# Interface substitutions in a nanobody designed against cellulose synthase

The target is cellulose synthase from Burkholderiales.

Target sequence, possibly a single domain: MNIIGHIQAFGEKLAVVEQHARGFTRYDCVSENGEPWGTLSKILPGVKLAPGEVLIKTYSENEPFRQPLLDSGLFEDTGRRVPSGFIDLEVWRRRQ

Starting nanobody, numbered sequentially along the chain: EVQLVESGGGLVQAGGSLRLSCVASGITLDENILAWYRQPPGNERDWVATIAGDLSLYADSVKGRFTVSRDNAKNTLYLQMNSLEPEDTATYYCWDQETKIWGQGTLVTVSS

The predicted pose of the binder on its target:
């Protein structure tokens, strides 16, 4: 589990947390003190992803995270989208 | 169905200790960011502690007194509460960040 950077969202400085477990990588936001703010990623085992790619939730309560995450330089949007129910998940790539 | 069930609450004297448990079903806790919150009587829910992988983080009011941990084999989150004060009286909830599911809570009452 690593803090890979910070963003400004909801009027707060939030840490972006990366965790590798069971063959998957996930991303979450917590406050500087550690209060949970949201899960950024979605794990769908049946979806083929290249190394370093991740499915990002950008809808509903996650909408305010989207632009700050892209502005942070931690990720790039690959342009690929994956359907999940009535919404699309975005395929992003972790930089560096 | 995803469920979180807290237990271990009760009445304890100031200076005492309690260990709370939160058993999960329908999800595997070992990868999730998990937290304890508490709601004092007549007040809003307050963040207490977070566990993320090997990292444990605490609200200032409980640092040094409370320890969060997990047992992945039992799919259980724990909160060890030491040096309890009357101000720690609350219903304690576990929470999973990914699913946004709350448990039903377990009441801790700390008497002077």
């Amino acid at each position: 589990m690593n803090i890979i950077g910070h963003i400004q969202a909801f009027g707060e400085k939030l840490a972006v947390v990366e965790q590798h477990a069971r063959g998957f990588t996930r991303y979450d936001c917590v406050s500087e003190n550690g209060e949970p703010w949201g899960t950024l990623s979605k794990i769908l085992p049946g979806v083929k992803l290249a190394p370093g790619e991740v499915l990002i939730k950008t809808y509903s309560e996650n909408e305010p995270f989207r632009q700050p995450l892209l502005d942070s330089g931690l990720f790039e949007d690959t342009g690929r989208r994956v359907p999940s129910g009535f919404i699309d998940l975005e395929v992003w790539r972790r930089r560096q | 169905e995803v469920q979180l069930v807290e237990s271990g609450g009760g009445l304890v004297q100031a200076g005492g200790s309690l260990r709370l448990s939160c058993v999960a079903s329908g999800i595997t806790l070992d990868e999730n960011i998990l937290a304890w919150y508490r709601q004092p009587p007549g007040n809003e829910r307050d963040w207490v502690a977070t566990i993320a992988g090997d990292l444990s983080l605490y609200a200032d009011s409980v640092k040094g007194r409370f320890t969060v941990s997990r047992d992945n084999a039992k799919n259980t989150l724990y909160l060890q509460m030491n040096s309890l004060e009357p101000e720690d009286t609350a219903t304690y909830y576990c929470w999973d960040q990914e699913t946004k599911i709350w448990g039903q809570g377990t009441l801790v009452t700390v008497s002077s």

All structures and effects on binding are model predictions, with no experiment behind them.

## 1. A52P/G53Q

Against the starting design, which serves as the first reference, A52P/G53Q gives weaker predicted binding. Both CDR2 positions keep their contacts: Pro52 rests against target Met1 as alanine does, and Gln53 retains the backbone hydrogen bond to target Gln19. Elsewhere, binder Asn32 loses its hydrogen bond to target Arg26, and binder Tyr37 its packing against target Glu35. Adding proline and removing glycine both restrict the backbone, which may disturb the wider fit.

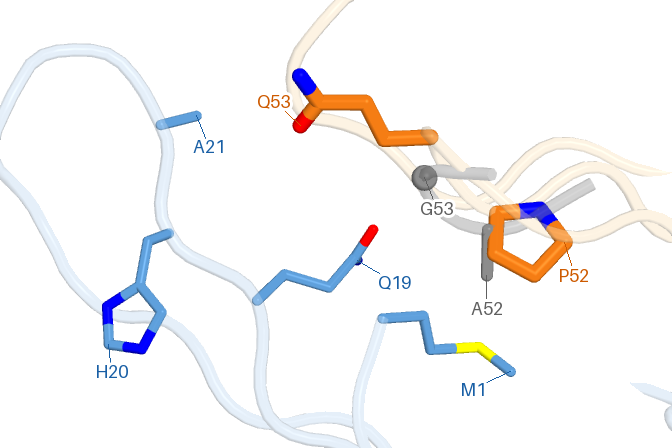
A52P/G53Q near target Met1 and Gln19, with old side chains in gray, new ones in orange and target residues in blue. Only one of the repeated predictions is pictured each time, with dashes for its possible hydrogen bonds; only those that persist from model to model count as bonds in the text.

## 2. A52Y/E98N

Taken as a pair, A52Y/E98N appears to disfavor binding in the model. In CDR2, Tyr52 reaches beyond target Met1 to Val17 and Gln19 and hydrogen-bonds to target Asp28. In CDR3, however, Glu98's salt bridge to target Arg26 and its backbone hydrogen bond and packing with Thr39 give way to marginal contact from the shorter, neutral asparagine. Binder Glu31 also loses its backbone hydrogen bond to target Gln19. These losses plausibly outweigh the tyrosine's added contacts.

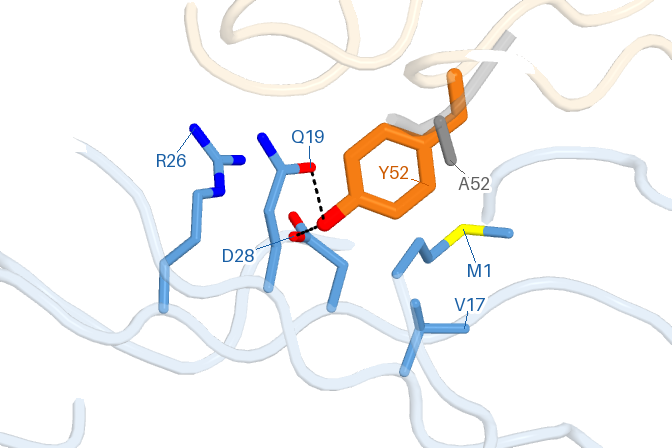
A52Y with target Met1, Val17, Gln19, Arg26 and Asp28.

## 3. I33Y

Under I33Y, the interface is expected to become weaker. The CDR1 tyrosine keeps isoleucine's packing against target Asp28 and Pro36 and adds Val30. Yet hydrogen bonds disappear from binder Asn32 to target Arg26, and from binder Gln97 to target Asp28 and the Trp37 backbone. The larger ring probably crowds these polar neighbors.

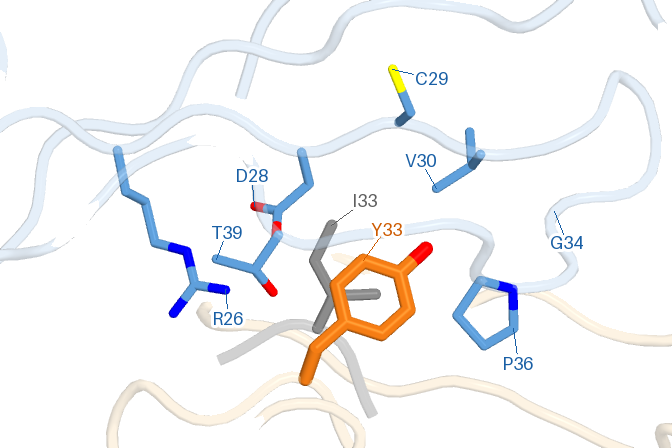
I33Y among target Arg26, Asp28, Val30 and Pro36.

## 4. A35L/L57E

Carrying A35L/L57E, the binder is severely impaired in predicted binding relative to the reference. Originally, Ala35 in CDR1 lies against target Pro36 and Leu57 in CDR2 against target Gly34. The variant cannot be placed reliably on the target, so its contacts are unknown. Crowding by Leu35 or an unpartnered charge on Glu57 could be responsible.

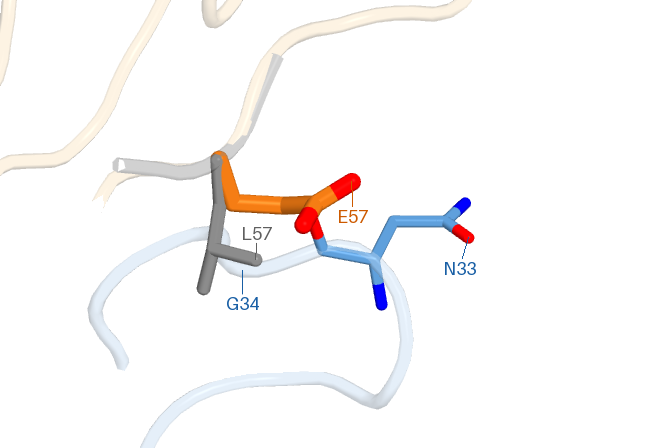
L57E near target Asn33 and Gly34, with the variant laid onto the earlier design's pose.

## 5. T50L

The likely effect of T50L is that computed binding gets much weaker. Thr50 in CDR2 hydrogen-bonds to the backbone of target Gly34, whereas the leucine variant has no dependable binding geometry. Leucine is larger and lacks a hydroxyl, so this single substitution suggests that the target loop needs a small polar partner here.

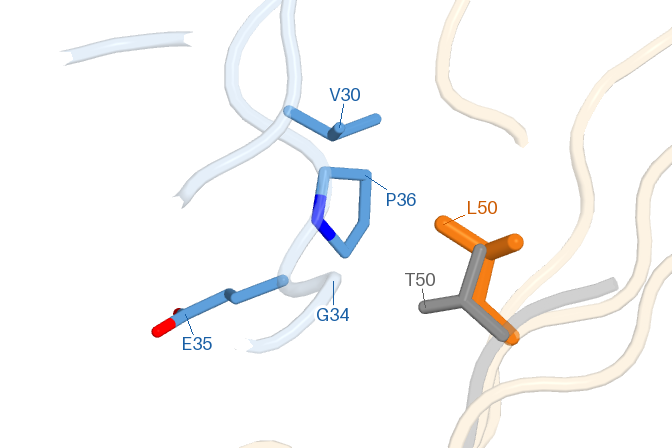
T50L beside target Val30, Gly34, Glu35 and Pro36.

## 6. T50P/L55P

Compared with the reference, T50P/L55P is predicted to bind far more weakly. It removes the threonine that bonds to target Gly34 and the leucine that covers target Met1, and the binder's position becomes uncertain. Losing Thr50 may be sufficient, as with T50L, although the prolines could also distort CDR2.

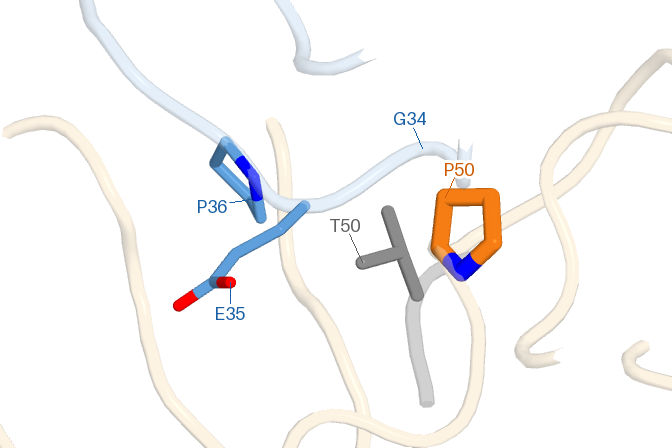
T50P next to target Gly34, Glu35 and Pro36.

## 7. W95M/Q97H

Together, W95M/Q97H in CDR3 appears to disfavor modelled binding. The broad ring of Trp95 packs against target Pro36, which methionine only grazes. His97 still lies along target Pro36 to Gly38 and bonds to the Gly38 and Thr39 backbone, but it lacks glutamine's hydrogen bonds to target Asp28 and the Trp37 backbone. Either the lost aromatic surface or the altered polar network could account for the decline.

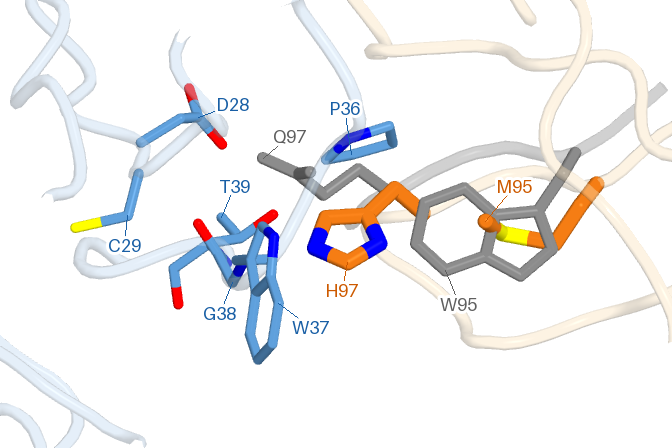
W95M/Q97H with target Asp28 and Pro36 through Thr39.

## 8. D30Y/K100N

With D30Y/K100N, the interface is predicted to become much weaker. In the reference, Asp30 in CDR1 forms a salt bridge with target Arg22, and Lys100 in CDR3 forms one with target Glu61. Both replacements are neutral, and no well-defined complex emerges. Lost charge pairing and the bulk of tyrosine are possible causes that this variant cannot separate.

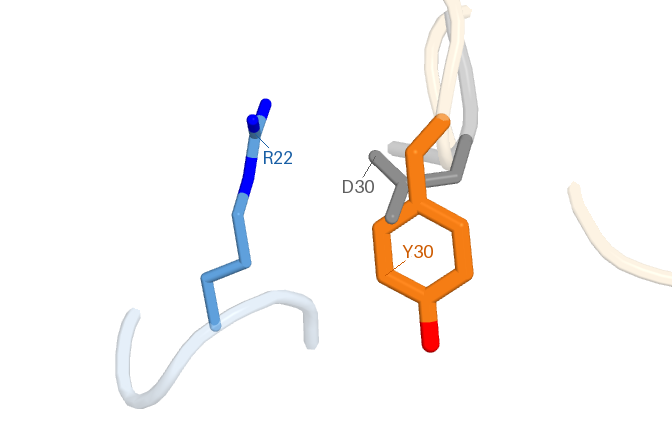
D30Y beside target Arg22.

## 9. D30S/I33V

Carrying D30S/I33V, the binder is improved in predicted binding, and this variant becomes the reference. Ser30 gives up the salt bridge to target Arg22 and finds no persistent partner. Val33 keeps isoleucine's packing against target Asp28 but not against Pro36. These reduced CDR1 contacts do not explain the gain, though they indicate that the Asp30 salt bridge is dispensable in this combination.

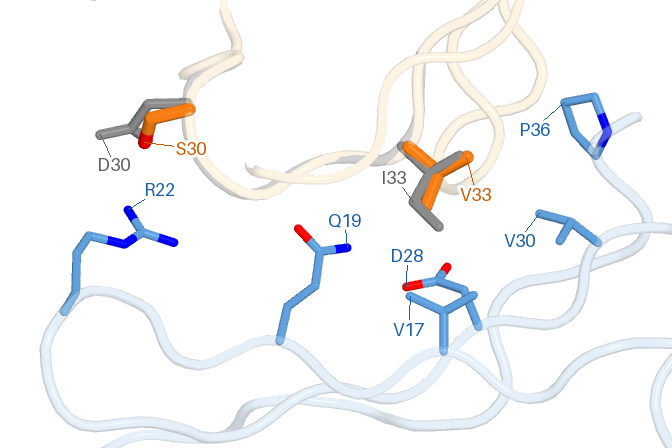
D30S/I33V with target Arg22, Asp28, Val30 and Pro36.

## 10. A52L/G53A

The expected effect of A52L/G53A is that binding gets neither stronger nor weaker, so the reference stands. Binder Ala52 now only skims target Met1 and Gln19, whereas Leu52 packs against Met1 and Val17. Ala53 loses glycine's backbone hydrogen bond to target Gln19. A hydrophobic gain may offset a polar loss.

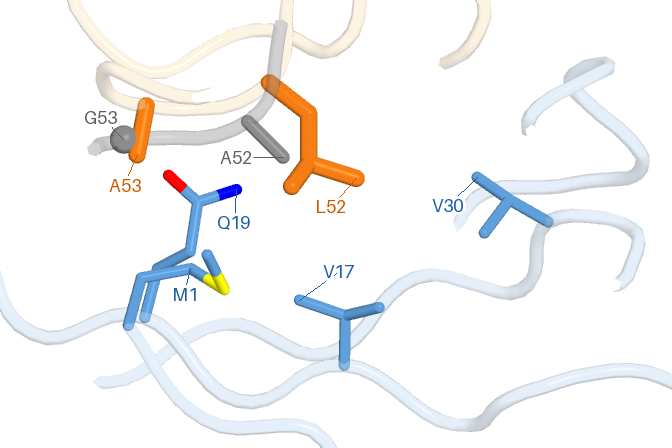
A52L/G53A facing target Met1, Val17, Gln19 and Val30.

## 11. T50W/L55K

Relative to the reference, T50W/L55K is far weaker in computed binding. Tryptophan replaces the small hydrogen-bonding partner of target Gly34, and lysine puts a charge where leucine meets target Met1. The model offers no trustworthy arrangement of the complex. Leucine, proline and tryptophan at binder position 50 all accompany this result, pointing to a need for threonine's size or hydroxyl, although only T50L isolates the position.

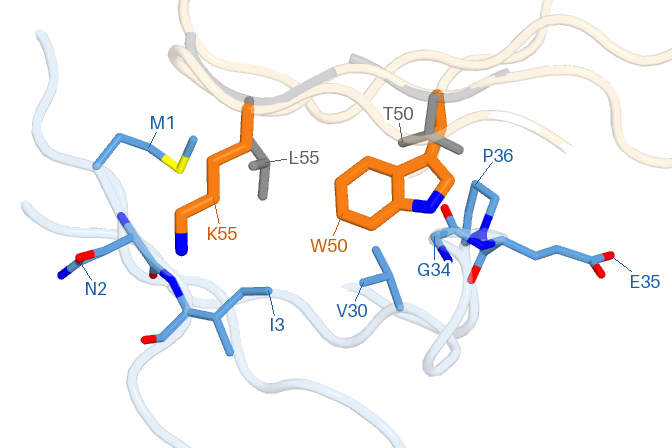
T50W/L55K laid onto the earlier design's pose, near target Met1, Val30, Gly34 and Pro36.

## 12. A52L/E98T

As a pair, A52L/E98T appears binding-neutral in the model and is not carried forward. Leu52 replaces alanine's slight contact with packing against target Met1, Val17 and Val30. Thr98 trades the salt bridge with target Arg26 for a hydrogen bond and no longer packs against Thr39.

Binder Ser30 gains a hydrogen bond to target Arg22, while binder Leu57 and Gln97 lose contacts with target Asn33 and the Cys29 backbone, respectively. Gains and losses may again cancel.

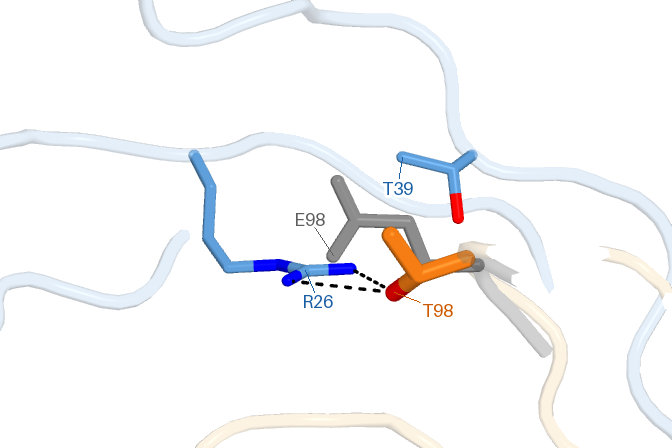
E98T beside target Arg26 and Thr39.

## 13. L55Y/Y58I

Under L55Y/Y58I, the modelled interface becomes weaker. In CDR2, Tyr55 packs against target Met1 as leucine does, and Ile58 loses tyrosine's faint contact with target Asn33. Farther away, binder Gln97 loses its hydrogen bond to the target Cys29 backbone, and binder Lys100 its salt bridge with target Glu61. The cost may therefore be indirect, and it cannot be assigned to either substitution.

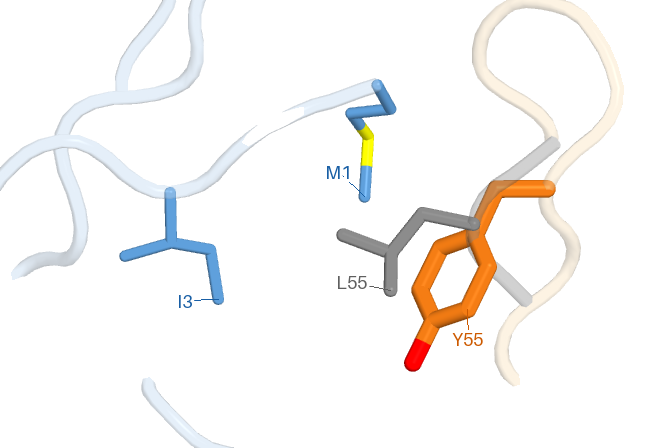
L55Y near target Met1 and Ile3.

## 14. A52I

The predicted effect of A52I is that binding gets stronger, and this variant becomes the reference. Where alanine hardly reaches the target, isoleucine packs against target Gln19 and Val30. The gain comes even though binder Leu57 loses its packing with target Asn33 and binder Lys100 its salt bridge with target Glu61. The branched aliphatic side chain probably fills space that alanine leaves empty.

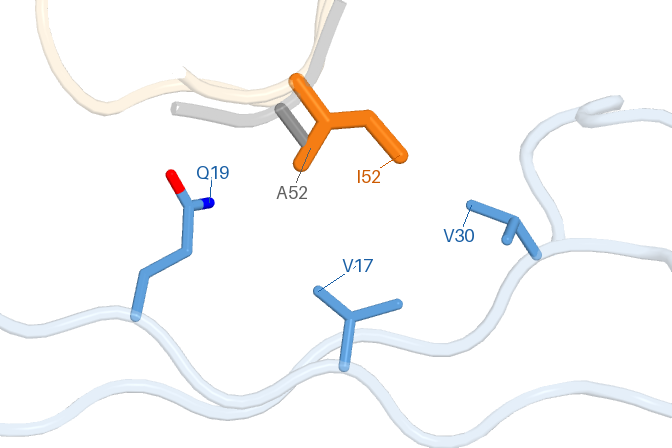
A52I with target Val17, Gln19 and Val30.

## 15. L55Y/K100R

With L55Y/K100R, the binder is improved in computed binding over the reference, and both substitutions are carried forward. Tyr55 keeps the packing against target Met1 and adds a hydrogen bond to its backbone. Where Lys100 only packs against target Glu61, Arg100 also restores the salt bridge and hydrogen-bonds to target Asn62, as suits a guanidinium group with several donors.

Binder Ile52 shifts from target Gln19 and Val30 toward Val17, and binder Leu57 gains contact with target Met1. At target Pro36, binder Tyr37 gains packing while binder Val33 shows none. Because L55Y also occurs in the unfavorable L55Y/Y58I variant, arginine may be the main contributor, but neither substitution is tested alone.

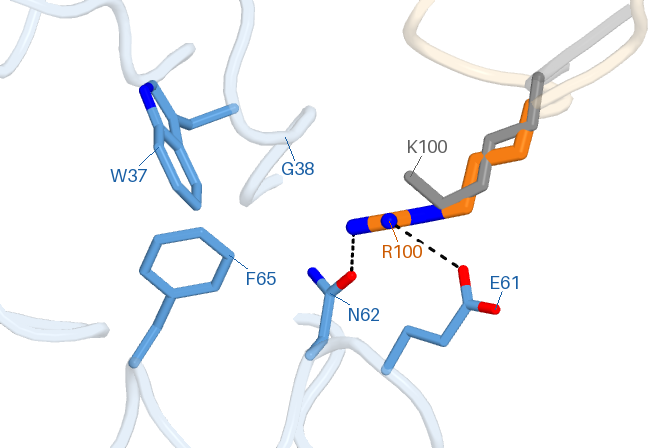
K100R with target Trp37, Glu61, Asn62 and Phe65.

## 16. A35G/I52L

Against the updated reference, A35G/I52L is predicted to bind much more weakly. Gly35 lacks the methyl group that meets target Pro36. Leu52 exchanges isoleucine's contacts with target Met1 and Val17 for packing against Asp28 and a backbone hydrogen bond to Gln19.

The binder shifts, bringing its Trp47 and Thr50 against target Pro36, while its Glu31 loses contact with target Ala21 and Arg22 and its Asn32 with target Arg26. Since Leu52 is tolerated in earlier variants, Gly35 is the likelier cause, although those comparisons are with Ala52 rather than Ile52.

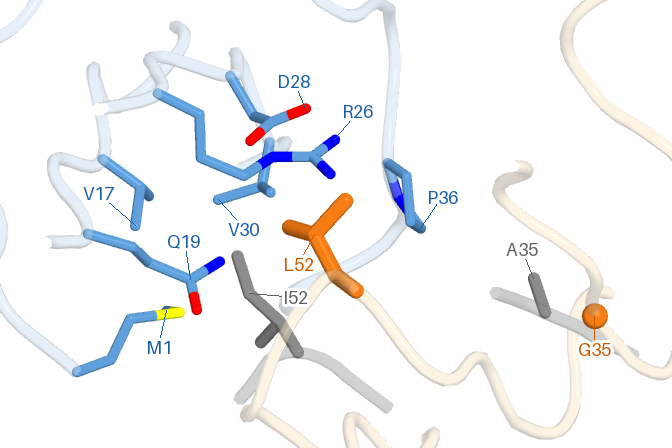
A35G/I52L with target Met1, Val17, Gln19, Asp28 and Pro36.

## 17. I52F/E98Y

Taken together, I52F/E98Y appears to strongly disfavor predicted binding. Phe52 keeps contact with target Val17 but exchanges Met1 for Val30. Tyr98 lies against target Arg26 and Thr39 without glutamate's salt bridge or backbone hydrogen bond. Binder Tyr37 also loses its hold on target Glu35, and binder Leu57 its packing against target Met1. The missing charge and the added aromatic bulk may both contribute.

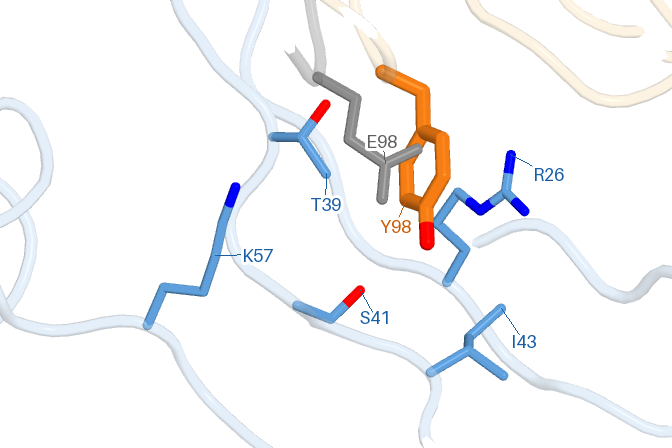
E98Y near target Arg26, Thr39 and Lys57.

## Final design and target preferences

The best design is variant 15, which carries D30S/I33V/A52I/L55Y/K100R. Its interface is modelled with confidence, and its predicted binding is far better than that of the starting nanobody.

Final sequence: EVQLVESGGGLVQAGGSLRLSCVASGITLSENVLAWYRQPPGNERDWVATIIGDYSLYADSVKGRFTVSRDNAKNTLYLQMNSLEPEDTATYYCWDQETRIWGQGTLVTVSS

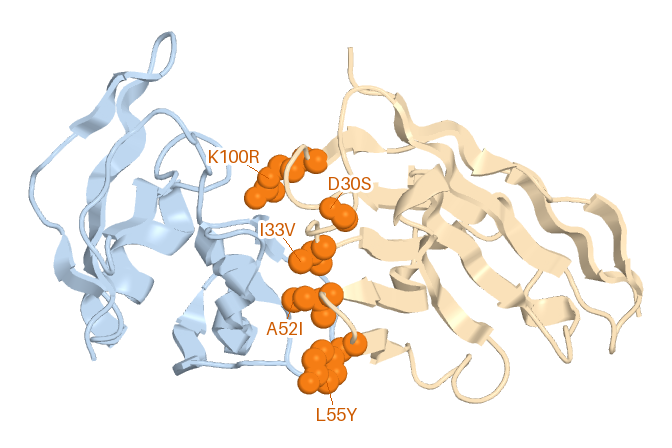
The final complex, with the target in pale blue, the binder in pale orange and side chains that differ from the start as orange spheres.

The predictions favor a close fit around the target loop from Asn33 to Pro36. The binder supplies a small hydrogen-bonding residue at Thr50, a methyl group at Ala35 and aromatic surfaces at Trp95 and the unvaried framework residues Tyr37 and Trp47. Near target Met1 and Val17, the preferred binder residues are an aliphatic Ile52 and, alongside Arg100, a Tyr55 that both packs and hydrogen-bonds. In CDR1, the compact pair Ser30 and Val33 is favored.

Polar pairs complete the predicted interface: binder Glu31 with target Arg22, binder Asn32 and Glu98 with target Arg26, and binder Arg100 with target Glu61 and Asn62. Binder Gln97 bonds to target Asp28 and nearby backbone, and the backbone of binder Gly53 to target Gln19.

The predictions argue most directly against leucine at binder position 50 and tyrosine at 33. Paired substitutions also caution against resizing Ala35, placing proline in CDR2 and removing the charge at 98 or 100. Extra packing does not appear to help when it costs established hydrogen bonds.